Editing a nanobody against a ribosome-associated protein

The target is a ribosome-associated protein from Actinomycetes, possibly a single domain of it.

Target sequence: MEVLDYEFHLFTEEGTKQDSVLYFAEPGEYRLAQVNPEHADELAPFELPVTISGQPAPTLSFEQAIERIELLGLPFLFFVDASRRRGSVLYHRYDGHYGVITPAY

Starting nanobody, numbered sequentially: QVQLQESGGGLVQAGGSLRLSCAASGSVSRRASMGWYRQAPGKQREFVAISLGRGSYYAGSVKGRFTISRDNAKNTVYLQMNSLEPEDTAVYYCNVQQRSGEYWGQGTQVTVSA

Backbone model:
């Protein structure tokens, strides 16, 4: 029912040093997405069950990210922001606008 | 808008313990991620621990020594730091990510002396 309140966290993953997002996905597991998942064997250990995404993050402008999230009907989108070259999360704000989280460091 | 205030930092001898608190003012969803990062002098800010809705995730260097917990009724996240080492010396920052944005506290200094 309440599909508008999603669990995600953007961070730099310790083992691979990559921008990553950890998020809760159906059917009830956490998933890790990384900018470049080719180095999954270098990941730091997880204490919770996590599935590793094999999909690299697309490089997009903010406008392209909005078009993609709307086209695919996603609750949020992990992508590389073309201007900052950092992994970022585009999400639906509670007020109906879009927001983006980009690493501050 | 969410404002975060850390507390509980200080000076402690190696082997000691500290408990950090981060109180949030404003609306924080129970599904928001709340976490701790740290930055030692001359180093980049690094992830320490994240409390998610259904679990916690820790950096390898603190696993087994630090425990994150949260009290959603108080909009507060805690970091229990045990067996502290001089390498844990840093400014510790609280972080919240939710669908209104990302928020950071101003930091609290933790200094671990040999």
């Amino acid at each position: 029912m309440e599909v508008l309140d999603y669990e995600f966290h953007l961070f730099t993953e310790e083992g691979t040093k990559q921008d990553s997002v950890l998020y809760f996905a159906e059917p009830g597991e956490y998933r890790l997405a990384q900018v470049n998942p080719e180095h999954a064997d270098e990941l730091a250990p997880f204490e919770l069950p996590v599935t590793i995404s094999g999909q690299p993050a697309p490089t997009l402008s903010f406008e392209q990210a909005i078009e993609r999230i709307e086209l695919l009907g996603l609750p949020f989108l992990f992508f590389v922001d073309a201007s900052r070259r950092r992994g970022s999360v585009l999400y639906h704000r509670y007020d109906g606008h879009y927001g983006v989280i980009t690493p501050a460091y | 808008q969410v404002q975060l205030q850390e507390s509980g930092g200080g000076l402690v001898q190696a082997g000691g313990s500290l408990r950090l608190s981060c109180a949030a003012s404003g609306s924080v969803s129970r599904r928001a991620s709340m976490g701790w990062y740290r930055q030692a002098p001359g180093k980049q800010r690094e992830f320490v621990a994240i409390s998610l809705g259904r679990g916690s995730y820790y950096a390898g260097s603190v696993k087994g020594r630090f425990t994150i917990s949260r009290d959603n009724a108080k909009n507060t996240v805690y970091l229990q730091m045990n067996s502290l080492e001089p390498e844990d010396t840093a400014v510790y920052y609280c972080n919240v990510q939710q669908r209104s944005g990302e928020y950071w506290g101003q930091g609290t200094q933790v200094t671990v002396s040999a």

All structures and binding effects here are computed, not measured.

1. Q: What happens when the binder has aspartate in place of Ser33 and alanine in place of Ser100? A: A large predicted loss. In the starting design, Ser33 of CDR1 hydrogen-bonds to the target's His9 and Phe8 backbone, while Ser100 of CDR3 only grazes the surface. The variant cannot be placed reliably, perhaps because a negative charge suits this close polar contact poorly.

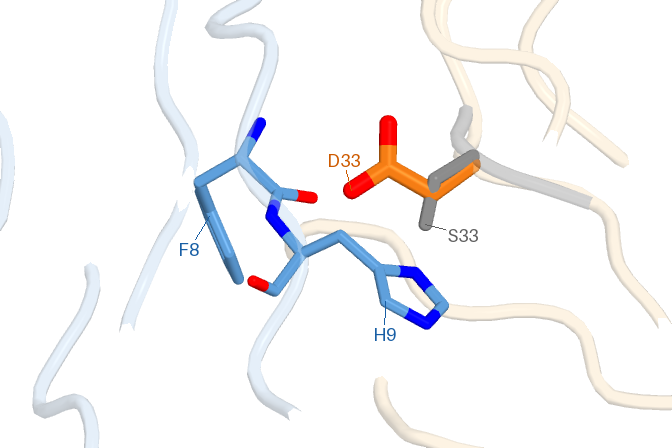
Aspartate (orange) in place of binder Ser33 (gray), laid onto the earlier pose, with target Phe8 and His9 (blue). Throughout, dashed lines are the polar contacts of just the one model drawn; the text follows the consensus of the predictions, so the two can differ.

2. Q: What about lysine in place of Ser29 and leucine in place of Arg54? A: Superior by the score, this becomes the current lead. Binder position 29 trades a hydrogen bond to target Asp5 for packing against target Tyr94. In CDR2, Leu54 touches target Gly28 instead of Phe24 and keeps both the packing and the backbone hydrogen bond with Tyr30, whose ring plausibly suits a nonpolar neighbor.

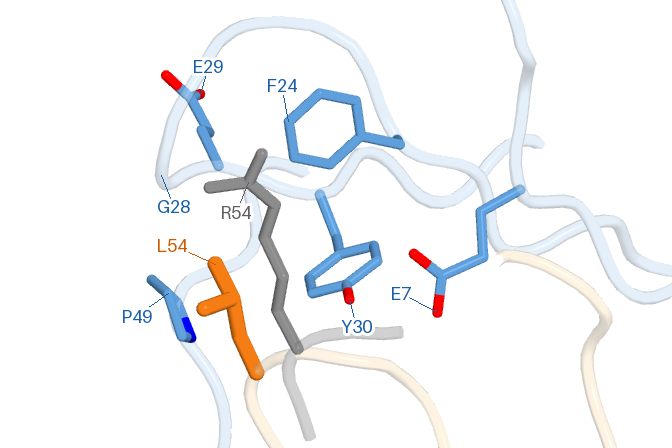
Leucine in place of binder Arg54, with target Phe24, Gly28 and Tyr30.

3. Q: How do lysine in place of Ser33 and glutamate in place of Ser56 fare? A: They are far inferior by the score, with no dependable binding mode. Binder Ser56 only skims target Glu47 and Leu48, so suspicion falls on losing Ser33's hydrogen bonds, though neither charged replacement there is tested alone.

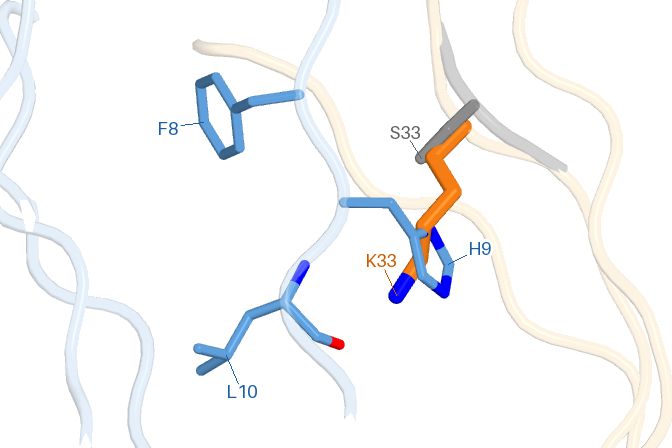
Lysine in place of binder Ser33, laid onto the earlier pose, with target Phe8, His9 and Leu10.

4. Q: And leucine in place of Ile50, with proline in place of Gln98? A: The predicted loss is large. Binder Ile50 rests against target His9, while Gln98 hardly meets the target. Proline may distort CDR3, or leucine's different branching may fit badly; the modelled complex is too uncertain to tell.

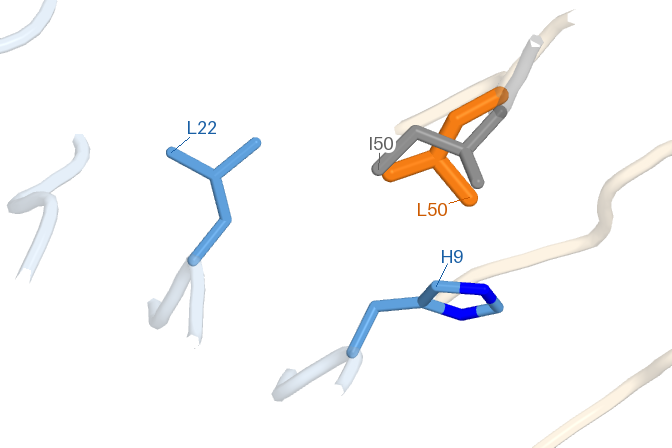
Leucine in place of binder Ile50, with target His9 and Leu22.

5. Q: What comes of proline in place of Leu52 and lysine in place of Arg99? A: A large predicted loss, without a settled pose. In the current lead, Leu52 lies against target Leu22 and Tyr30, while Arg99 forms a salt bridge with target Asp5 and hydrogen-bonds to the His92 backbone. Lysine keeps the charge but not arginine's geometry, and proline may bend CDR2.

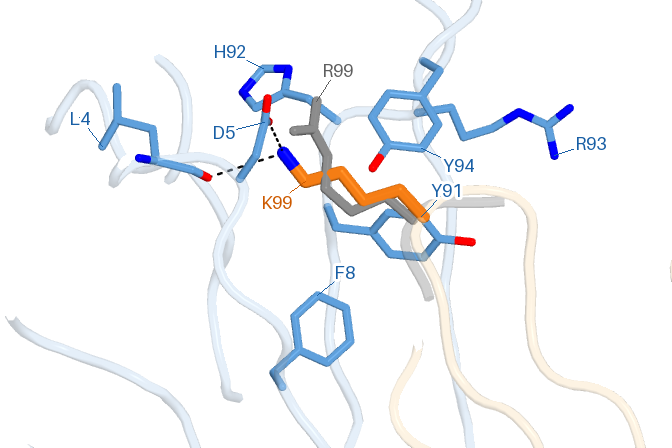
Lysine in place of binder Arg99, with target Asp5, Tyr91, His92 and Tyr94.

6. Q: How about arginine in place of Tyr57 and tryptophan in place of Gln98? A: The pair is far inferior by the score. Binder Tyr57 sits against target Phe11 and Phe46 and hydrogen-bonds to Glu13. A charge may be unwelcome on that aromatic patch, or tryptophan may crowd CDR3, but no trustworthy structure emerges.

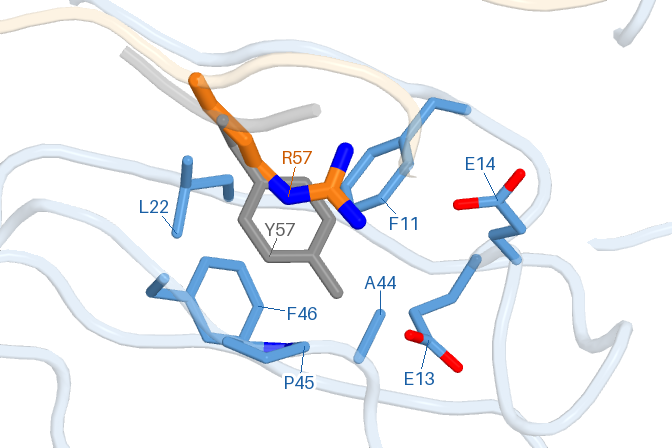
Arginine in place of binder Tyr57, with target Phe11, Glu13 and Phe46.

7. Q: What do tyrosine in place of Gln97 and phenylalanine in place of Gln98 bring? A: A large predicted loss, and an uncertain placement. Binder Gln97 fits against target His9, Leu10 and Ile101 and hydrogen-bonds to the Leu10 backbone. A bulky ring probably cannot reproduce that fit along the strand.

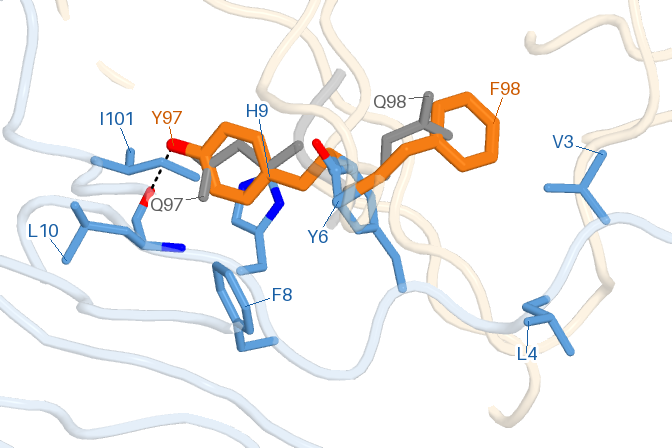
Tyrosine and phenylalanine in place of binder Gln97 and Gln98, with target His9, Leu10 and Ile101.

8. Q: What about glycine in place of Ala59 and arginine in place of Gln97? A: This too is far inferior by the score, leaving the pose unresolved. Glycine removes the methyl group touching target Glu14, and arginine may be too long for glutamine's site beside target Leu10.

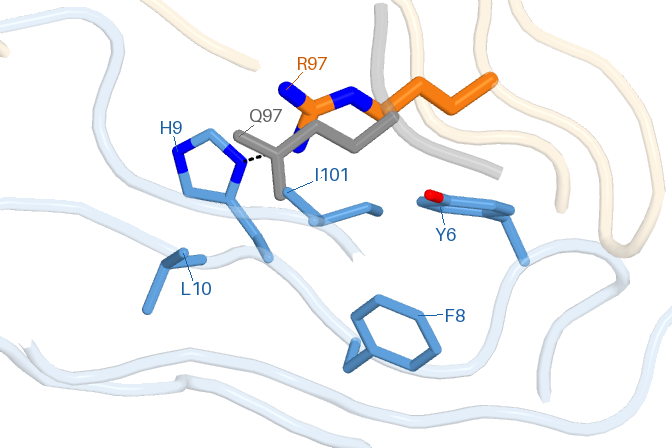
Arginine in place of binder Gln97, with target His9, Leu10 and Ile101.

9. Q: How do isoleucine in place of Gly55 and tyrosine in place of Glu102 compare? A: They give a predicted loss. Binder Ile55 gains packing against target Tyr30 and Leu48, and position 102 stays on target Ile101. However, binder Gly53 loses its backbone hydrogen bonds to target Glu7 and Tyr30, suggesting that the added bulk displaces CDR2.

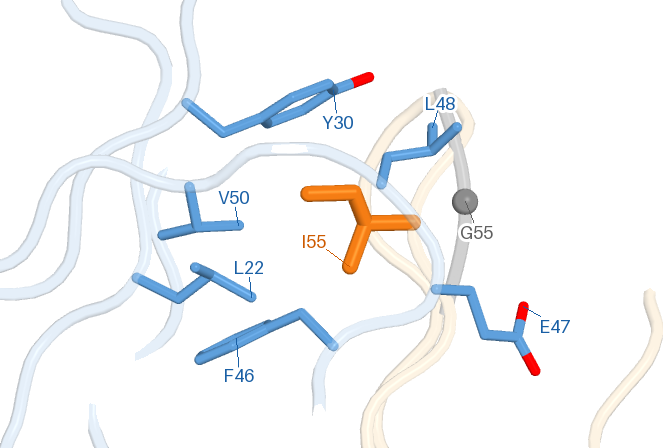
Isoleucine in place of binder Gly55, with target Tyr30 and Leu48.

10. Q: And leucine in place of Arg31, with alanine in place of Gly55? A: Inferior by the score. Binder position 31 moves from target Phe24 to the acidic Asp5 and Glu7, unpromising company for leucine. Ala55 reaches target Tyr30, but binder Gly53 again loses its backbone bond to that residue, hinting that the loop prefers glycine at 55.

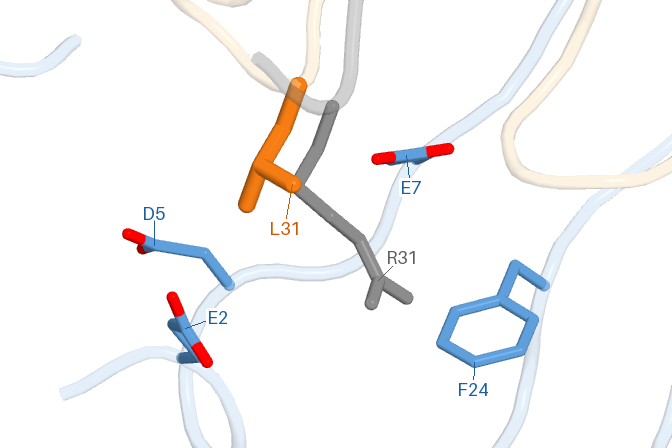
Leucine in place of binder Arg31, with target Asp5, Glu7 and Phe24.

11. Q: What happens with arginine in place of Gly53 and leucine in place of Tyr57? A: A predicted gain, and both edits join the current lead. Arg53 preserves the backbone bonds to target Glu7 and Tyr30. Leu57 gives up tyrosine's hydrogen bonds but stays against target Phe11 and Phe46, and binder Ile50 now reaches Phe11 too. Binder Glu46 also no longer sits near target Glu14, which may relieve charge repulsion.

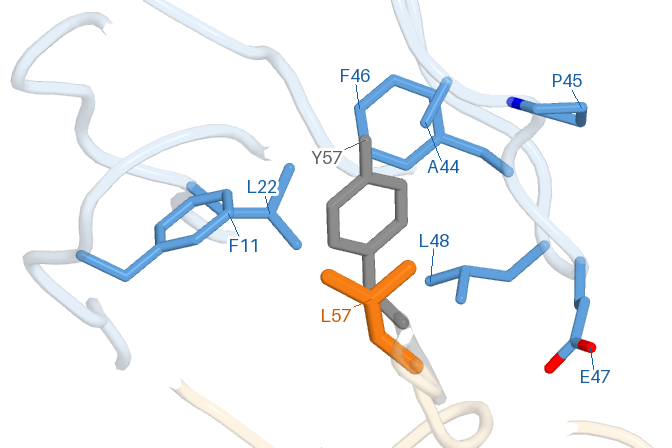
Leucine in place of binder Tyr57, with target Phe11 and Phe46.

12. Q: What comes of serine in place of Arg30 and threonine in place of Ser56? A: The result is about level by the score, so neither is kept. Both positions look peripheral: Arg30 has no lasting contact, Ser30 merely brushes target Asp5, and Thr56 skims target Glu47 and Leu48 as serine does.

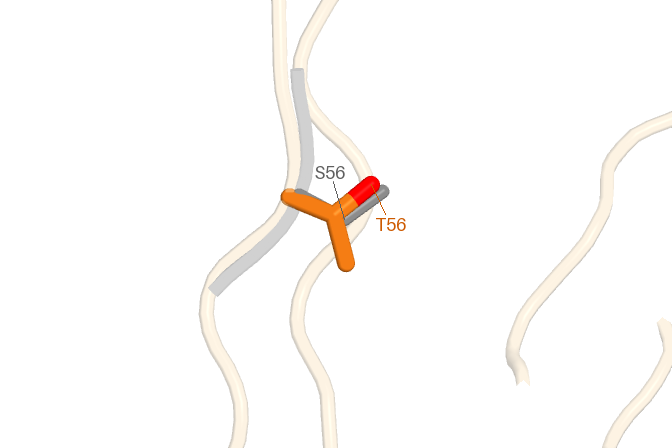
Threonine in place of binder Ser56, with no target residue close enough to draw.

13. Q: How about lysine in place of Arg53 and tryptophan in place of Ser100? A: The variant is inferior by the score. Lys53 adds a salt bridge to target Asp5, and Trp100 settles against target Arg93 and Tyr94. Meanwhile binder Lys29, Tyr37 and Arg99 lose their packing against target Tyr94, Tyr105 and Tyr91, respectively, which may outweigh the additions.

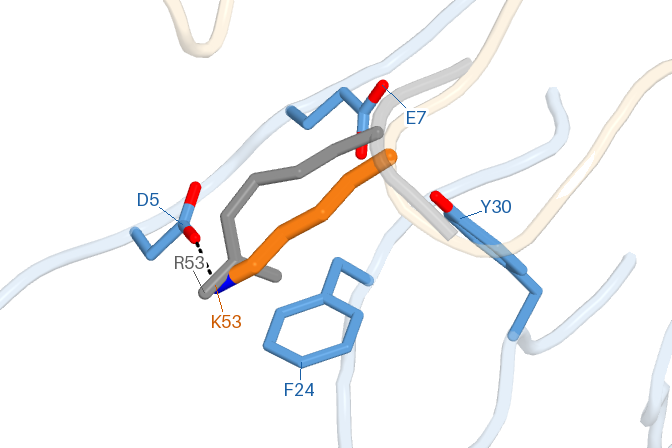
Lysine in place of binder Arg53, with target Asp5, Glu7 and Tyr30.

14. Q: What do glutamate in place of Arg99 and isoleucine in place of Glu102 bring? A: A predicted loss. Binder Arg99 pairs with target Asp5 and lies along Tyr6, Tyr91 and Tyr94. Glu99 makes only a backbone bond to target Tyr91, perhaps because Asp5 repels it. Ile102 adds contact with target Leu10, apparently too little to compensate.

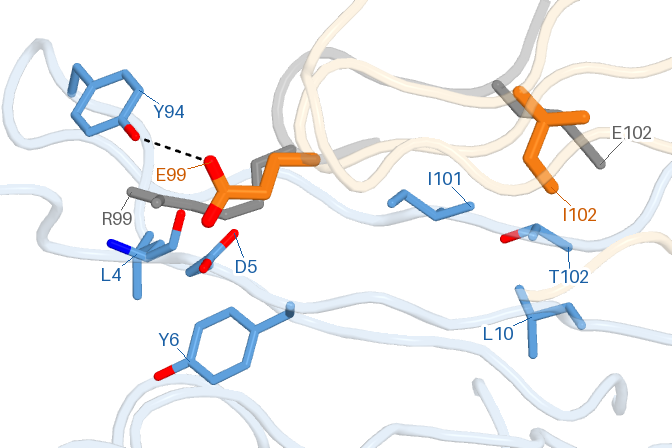
Glutamate and isoleucine in place of binder Arg99 and Glu102, with target Asp5, Leu10 and Ile101.

15. Q: And leucine in place of Arg99, with serine in place of Glu102? A: This pair is superior by the score and enters the current lead. Leu99 forgoes the salt bridge and nestles among target Leu4, Tyr6, Phe8 and Tyr91, which suggests that the site rewards nonpolar packing. Binder Lys29 and Arg31 pick up contacts with target Asp5, while Ser102 still touches target Ile101.

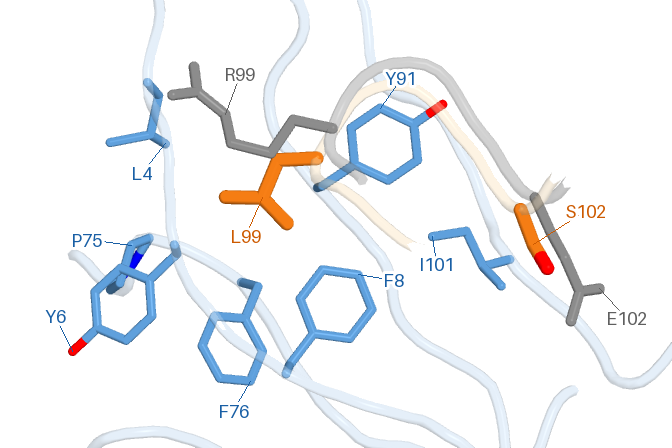
Leucine and serine in place of binder Arg99 and Glu102, with target Leu4, Tyr6, Phe8, Tyr91 and Ile101.

16. Q: How does phenylalanine in place of both Arg53 and Leu57 fare? A: It yields a predicted loss. Phe57 extends its contacts to target Leu22 and Leu48, while Phe53 keeps the backbone bonds but stops packing against target Glu7. Binder Arg31, Leu54 and Leu99 also shed contacts, so the rings may nudge the whole binder out of position.

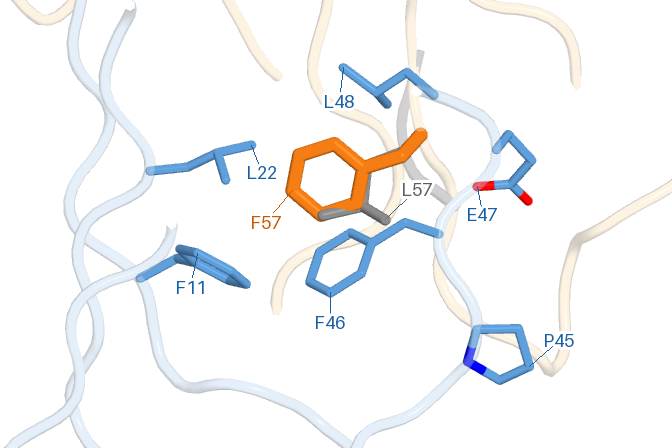
Phenylalanine in place of binder Leu57, with target Phe11, Leu22, Phe46 and Leu48.

17. Q: What about glutamate in place of Leu52 and glutamine in place of Leu57? A: The predicted loss is large, with no reliable pose. Binder Leu52 meets target Glu7, Leu22 and Tyr30, and Leu57 covers target Phe11 and Phe46. Polar replacements probably suit these mostly greasy surfaces badly, and target Glu7 could repel the glutamate.

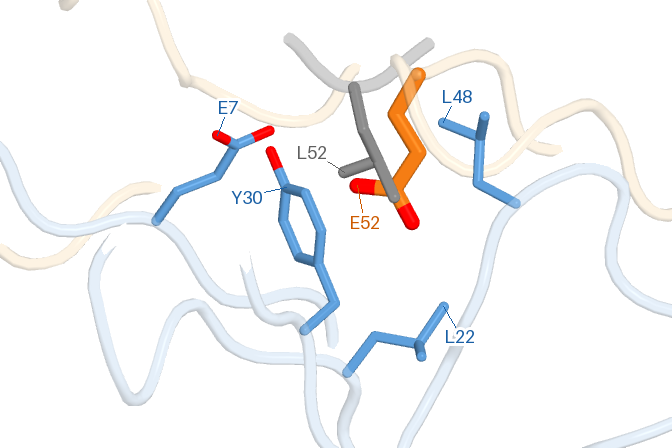
Glutamate in place of binder Leu52, with target Glu7, Leu22 and Tyr30.

18. Q: What happens with tyrosine in place of Leu52 and phenylalanine in place of Leu57? A: The design is far inferior by the score and cannot be positioned convincingly. Phe57 comes with a smaller loss in trial 16, so tyrosine may be too bulky for leucine's spot against target Leu22 and Tyr30, although it is never tried alone.

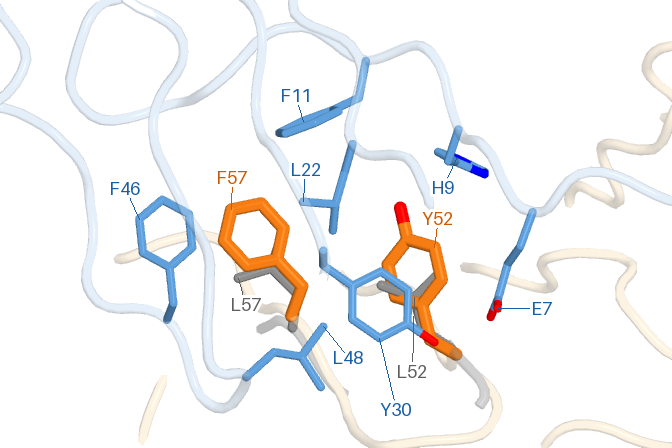
Tyrosine and phenylalanine in place of binder Leu52 and Leu57, with target Phe11, Leu22, Tyr30 and Phe46.

The best design overall comes from trial 15 and is far superior to the start by the score, with a confidently predicted interface. It carries Lys29, Arg53, Leu54, Leu57, Leu99 and Ser102.

Final sequence: QVQLQESGGGLVQAGGSLRLSCAASGSVKRRASMGWYRQAPGKQREFVAISLRLGSLYAGSVKGRFTISRDNAKNTVYLQMNSLEPEDTAVYYCNVQQLSGSYWGQGTQVTVSA

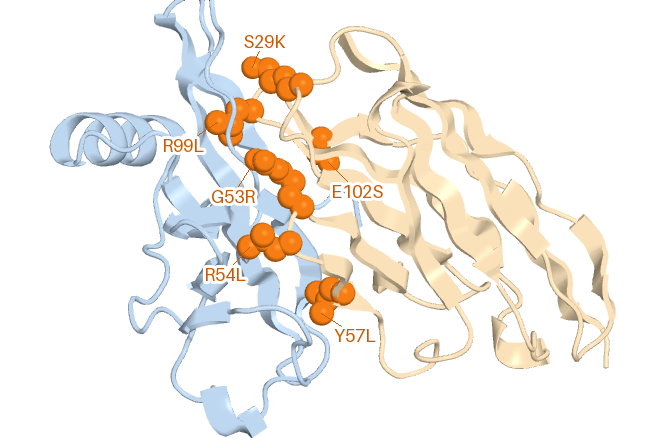
The final complex, with the target pale blue, the binder pale orange and side chains changed from the start as orange spheres.

The predictions favor a polar center flanked by medium-sized nonpolar side chains, although paired edits make each position's role an inference. At the center, the binder's small Ser33 and neutral Gln97 hydrogen-bond to the target strand from Phe8 to Leu10. Around them, binder Ile50 and Leu57 cover target Phe11, binder Leu52 and Leu54 meet target Tyr30, and binder Leu99 sits among target Leu4, Tyr6, Phe8 and Tyr91.

Further out, the predictions favor basic residues at binder positions 29 and 31 near target Asp5, and glycine at 55, which seems to preserve the backbone bonds of position 53. The framework's Tyr37, Arg45, Phe47 and Trp104 also contact the target but remain untested.

The predictions argue against charge at binder position 33, larger residues at 97, an acid at 99, proline at 52 or 98, and replacing Leu52 or Leu57 with polar or aromatic side chains. Added bulk often makes new contacts on this target while costing established ones elsewhere.